# Variants of a minibinder against glutaredoxin

The target was glutaredoxin: MPAAIEIFTRPGCGYCSAAKSLLNRKKAAFTEYDVAVDPGFRVKMDERAGPGATYPQIFIGDLHVGGCDDLYALDREGKLDALLADEKAAS

The starting binder was: SNEYFDVDMQKDKKGNLLVSVILEADGRVTVVDLVFPPSASVKEVKKAVRKAAREWRKKNPMSEKAYKRQLRRLMKDAEKLAKKFLQ

The two are predicted to dock like this:
Amino acid sequence: MPAAIEIFTRPGCGYCSAAKSLLNRKKAAFTEYDVAVDPGFRVKMDERAGPGATYPQIFIGDLHVGGCDDLYALDREGKLDALLADEKAAS
Amino acid sequence: SNEYFDVDMQKDKKGNLLVSVILEADGRVTVVDLVFPPSASVKEVKKAVRKAAREWRKKNPMSEKAYKRQLRRLMKDAEKLAKKFLQ
């Protein structure tokens, strides 16, 4: 089963694409909440990440990772693989 | 190696092609966003993607071997995606 990774995105968001690129390279499946598909995803994002949050916003299970820079920082620090391997965090 | 190039594409509501060139080195990422009208050719898109990588490399040295490998893959992906959206 893929890890419970969620990413909130918008159209034309290059950093959203970069975050997805990193997750794909890790072969980590994710659910994308694109606000162009359903504007209600913006409300959901604000509730989970706080009002005024910028795109993207990434969650691994219940962990709020933050944005693209935060995801890349976890990988640079050697922490991302372990978070992705902890597939049980999603349940 | 710490280098990785990628590309993503999508259409906007007006039919423009939105292209994100993703250029990574040493755990750091640079994104170059490009916009093309619906009339753009695959060749125009590929030329701009290659230019983005070339300009990035001027500020982000990498071995010629790594650059050629990443660029070849980037250009294959860019062509595949551009053909998907511009046909």

All structures and binding outcomes described here came from computed models of the complex, not from measurements.

## V29->F

V29, on the binder's third strand, rested against the target's Y72. Replacing it with phenylalanine was predicted to leave binding about the same, so the starting sequence remained the working design. The ring kept Y72 and also reached target residues Y15, A18, C68 and D69. There was apparently room for a larger side chain, but little to gain from filling it.

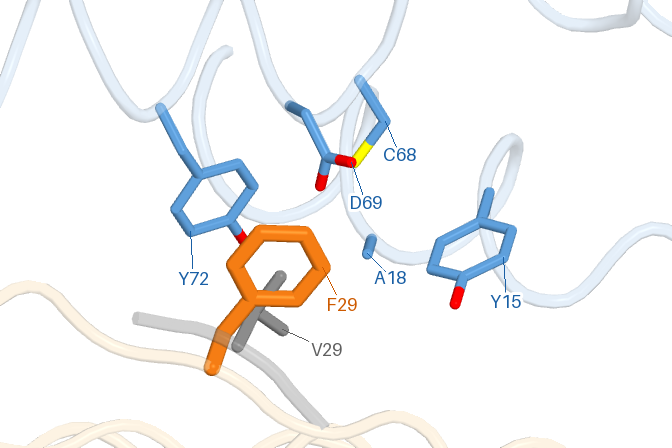
V29->F is shown with the old side chain in gray, the new one in orange, and target residues Y15, A18, C68, D69 and Y72 in blue. Here and below, any dashes link polar atoms that lie close in one sampled model; the discussion ignores those that don't recur across predictions.

## I22->K

This variant put lysine in place of I22, a second-strand residue lying against the target's helical residues S17 and A18. The calculation strongly disfavored it, and isoleucine stayed. The lysine could not be placed reliably, so its contacts are unknown. A plausible explanation is the cost of burying a charge where a nonpolar side chain had fitted.

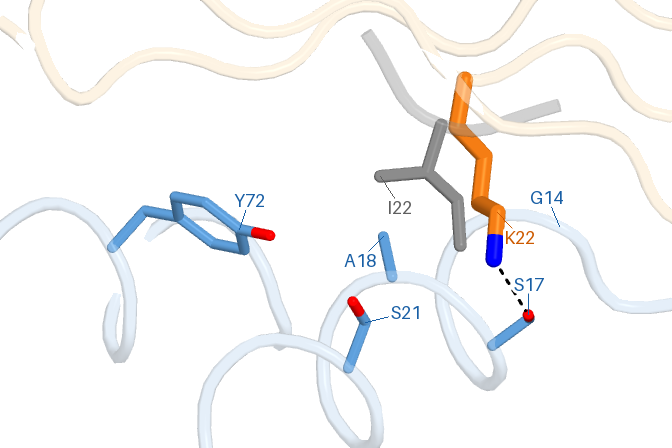
I22->K is shown with target residues G14, S17, A18, S21 and Y72.

## G27->D

The binder's loop residue G27, whose backbone hydrogen-bonded to the target's R76, was changed to aspartate. The mutation was predicted to diminish binding and was dropped. D27 leaned against R76 without the backbone bond, although binder E24 gained a hydrogen bond to target Y72. Glycine may allow a loop shape that aspartate adopts less easily.

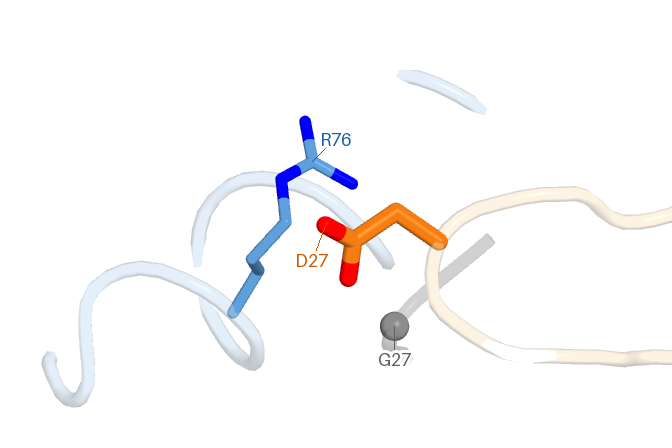
G27->D appears beside the target's R76.

## D8->Q

On the first strand, D8 touched and hydrogen-bonded to the target's S17. Glutamine here was disfavored by the calculation, so aspartate was retained. Q8 still touched S17 and bonded to its backbone, and binder S20 gained a hydrogen bond to S17 too. These contacts do not explain the loss, though the shorter, charged aspartate may suit the site better.

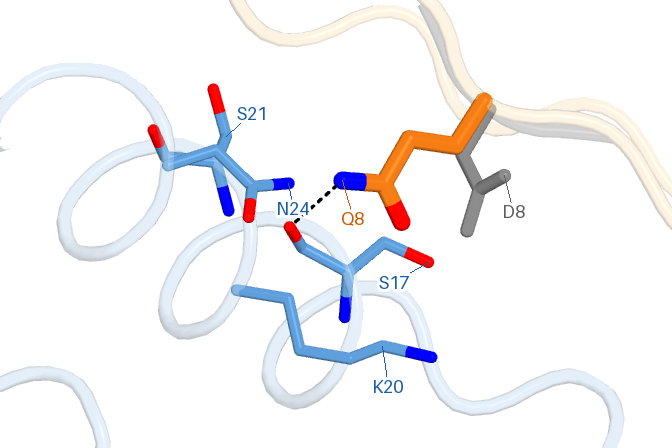
D8->Q is drawn with target residues S17, K20, S21 and N24.

## A25->K

The binder's A25, on the second strand, had no consistent contact with the target. A lysine in its place was predicted to boost binding, and this variant became the working design. K25 made no lasting contact either, but binder R28 now settled against target R76. The effect was probably indirect, perhaps through the shape of the neighboring loop.

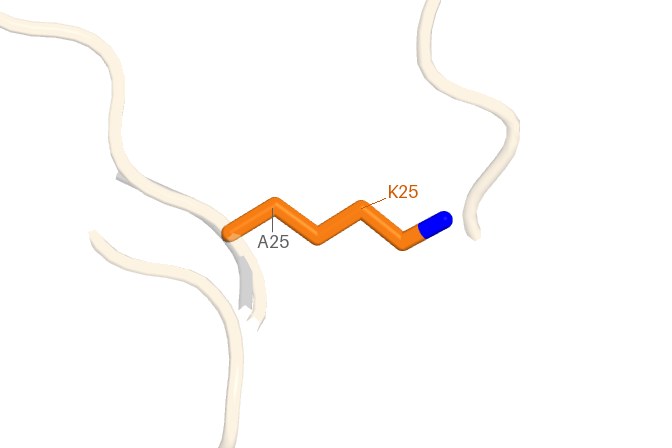
A25->K is shown with no target residue close enough to draw.

## V31->P

Proline was substituted for V31, which sat on the third strand against the target's G14 and Y15. The calculation favored this mutation, and it joined K25 in the working design. P31 touched the same residues, while new contacts appeared elsewhere: binder L18 met target P11, binder V29 met target A18, and binder D33 hydrogen-bonded to the backbone of target G14. Proline restricts the backbone and often disrupts strands, but here it may have helped seat the sheet against the target.

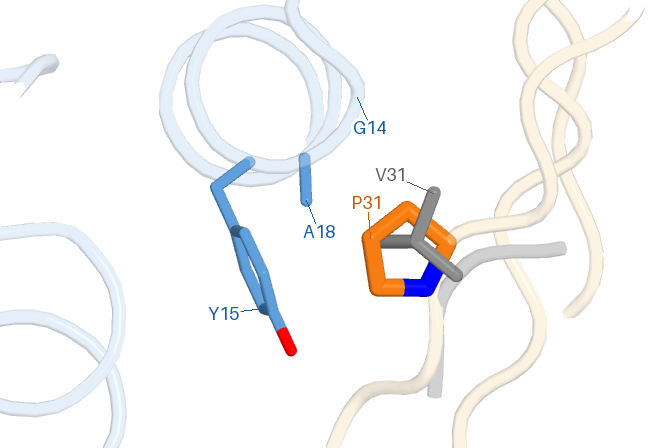
V31->P is shown with target residues G14, Y15 and A18.

## F85->L

F85, in the binder's second helix, made no persistent contact with the target. Predicted binding was essentially unchanged with leucine, which was not adopted. L85 also stayed clear of the target, as might be expected of a hydrophobic swap away from the interface.

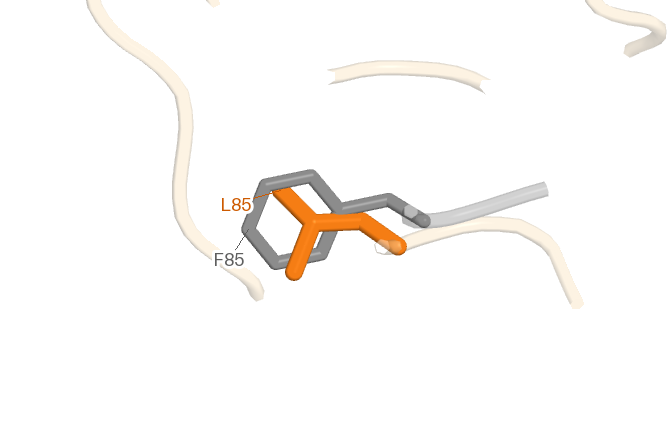
F85->L is pictured without target residues, as none lies nearby.

## V29->M

In the working design, V29 touched both A18 and Y72 of the target. The calculation was indifferent to methionine at this position, and valine remained. M29 kept Y72, gave up A18 and reached target residues Y15, C68 and D69. As with phenylalanine, the longer reach seemed to offer nothing beyond what valine supplied.

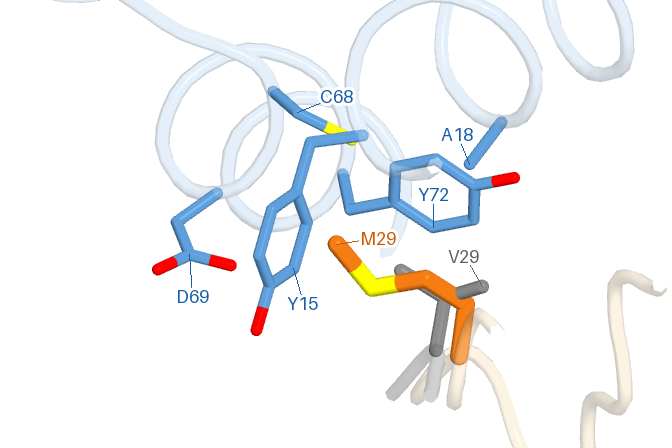
V29->M appears among target residues Y15, A18, C68, D69 and Y72.

## R28->D

This mutation reversed the charge of R28, a third-strand residue lying against the target's R76. It was predicted to have little effect on binding and was set aside. D28 only grazed R76. Opposite charges might be expected to help, but the short aspartate formed no salt bridge in the model.

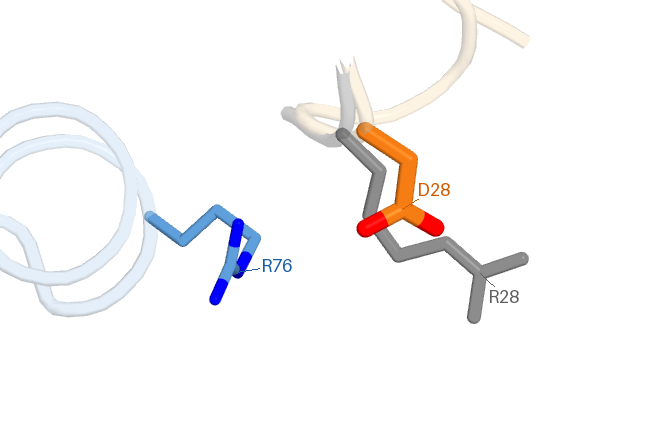
R28->D is drawn next to the target's R76.

## I22->F

Binder I22, still resting on the target's S17 and A18, was changed to phenylalanine. Predicted binding diminished, and the working design kept isoleucine. The ring retained those contacts and added target S21, but binder D6 lost its hydrogen bond to that serine. The extra bulk may have displaced a useful polar interaction. Together with the lysine variant, this suggests that both shape and nonpolar character mattered here.

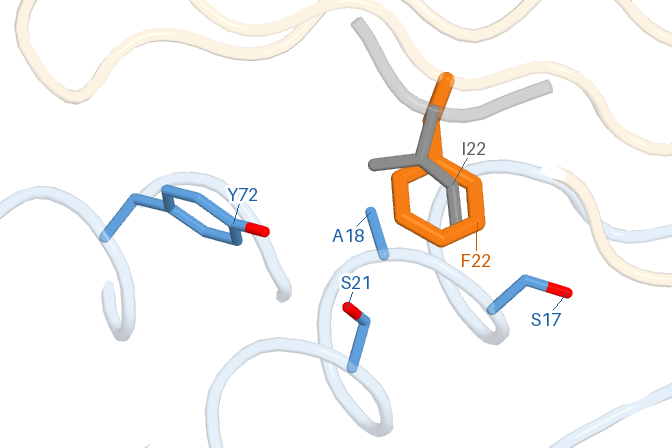
I22->F is shown with target residues S17, A18, S21 and Y72.

## Y4->E

Y4, on the first strand, lay along the target's R25. Glutamate in its place was neither favored nor disfavored by the calculation, so tyrosine stayed. E4 also lay along R25, without forming a salt bridge. This contact apparently did not require an aromatic ring.

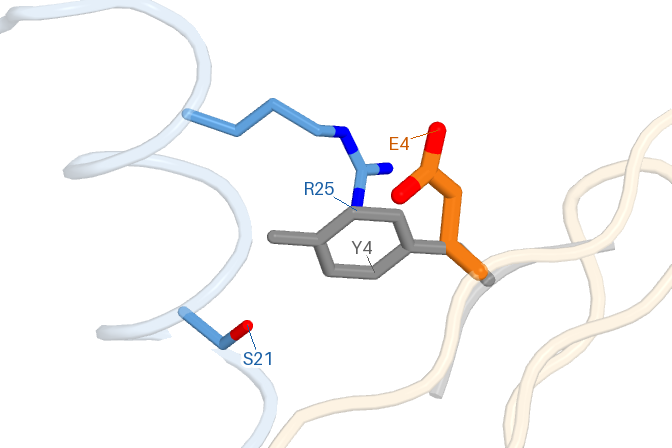
Y4->E appears with target residues S21 and R25.

## D6->S

Serine replaced the first-strand residue D6, which both pressed against and hydrogen-bonded to the target's S21. The calculation disfavored the variant, and it was not carried forward. S6 kept a hydrogen bond to S21 but lost the close packing. A hydrogen bond alone seemed insufficient, with aspartate's size or charge probably contributing as well.

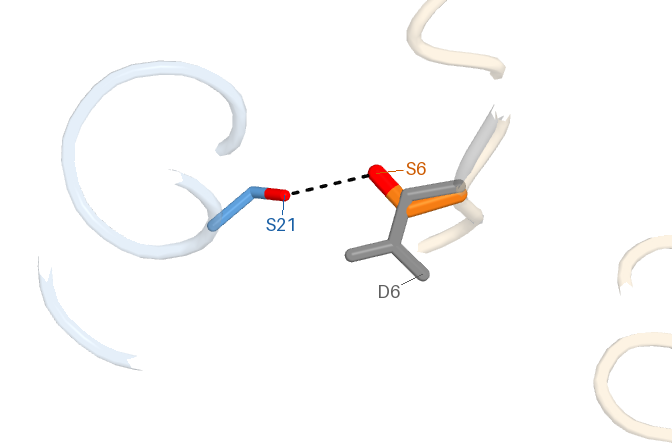
D6->S is drawn beside the target's S21.

## Q10->N

The binder's Q10, on the first strand, touched P11 in a target loop. Shortening it to asparagine left predicted binding much as it was, and glutamine was retained. N10 lost the P11 contact and only brushed target D34, suggesting that the glutamine's contact contributed little.

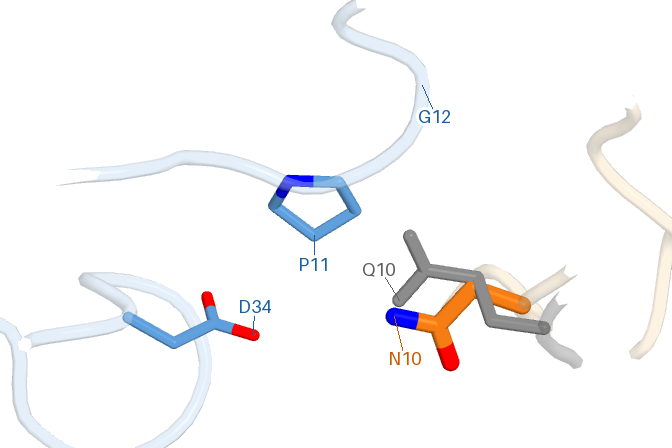
Q10->N is shown with target residues P11, G12 and D34.

## R28->Y

Binder R28, lying against target R76, was next exchanged for tyrosine. The calculation showed no real preference, and the working design was unchanged. Y28 stayed against R76 and added a hydrogen bond to it. An exposed hydrogen bond competes with water, which may be why it earned nothing. Arginine, aspartate and tyrosine all fared similarly here.

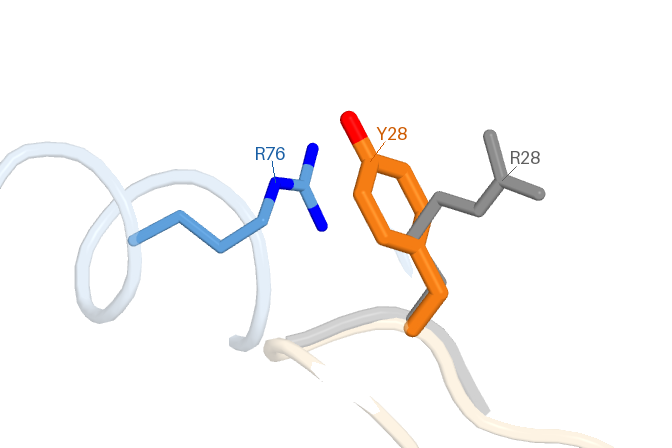
R28->Y is pictured with the target's R76.

## D26->Y

D26, in the loop between the binder's second and third strands, had only a glancing contact with target R76. Tyrosine was predicted to make no appreciable difference to binding and was not kept. Y26 touched R76 just as lightly, so the position was probably too peripheral for this change to matter.

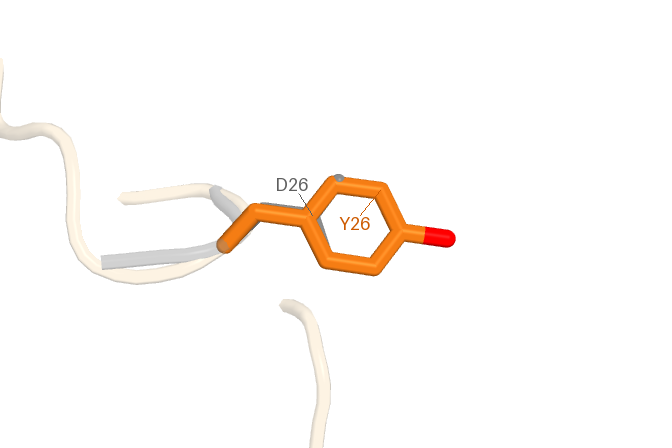
D26->Y is shown with no target residue near enough to be drawn.

## S20->T

On the second strand, S20 skimmed the target's C13, G14 and S17. With threonine, predicted binding held about level, and serine stayed. T20 fitted more closely against G14 and S17, and binder I22 gained contact with target S21, while binder Q10 lost target P11. These changes may have offset one another, or each may have been minor.

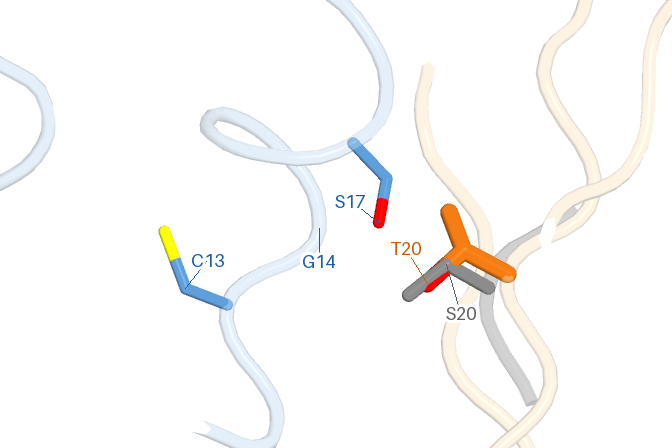
S20->T appears with target residues C13, G14 and S17.

## A25->K/V31->P

The best design overall carried A25->K/V31->P, and the calculation favored it over the start by a wide margin, with a confidently predicted interface.

Its sequence was: SNEYFDVDMQKDKKGNLLVSVILEKDGRVTPVDLVFPPSASVKEVKKAVRKAAREWRKKNPMSEKAYKRQLRRLMKDAEKLAKKFLQ

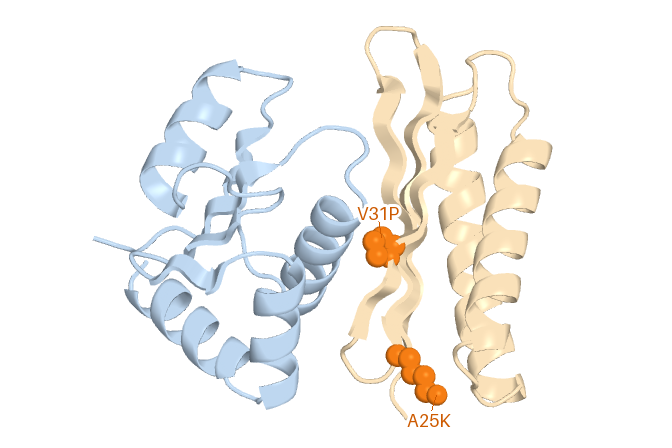
The whole final complex is shown with the target in pale blue, the binder in pale orange, and the side chains that differ from the start as orange spheres.

## What glutaredoxin wants from a binder

The predictions favored a binder sheet laid against the target's helices, with compact nonpolar side chains at its center: I22 on target S17 and A18, V29 on target A18 and Y72, and P31 on target G14 and Y15. Beside these, they preferred aspartate at binder positions 6 and 8, hydrogen-bonded to target S21 and S17 respectively, and glycine at 27, with its backbone bonded to target R76. Lysine was favored over alanine at binder position 25 despite having no steady partner. Binder E24 formed a salt bridge with target R25, but it was never varied, nor were binder L18 and D33.

The calculations argued against lysine or phenylalanine at binder position 22, lysine above all, and against serine at 6, glutamine at 8 and aspartate at 27. Binder positions 4, 10, 20, 26, 28, 29 and 85 tolerated the mutations tried without predicted benefit. Enlarging a side chain or placing an acid near a target arginine did not improve predicted binding, whereas both favored mutations seemed to work by helping other binder residues meet the target.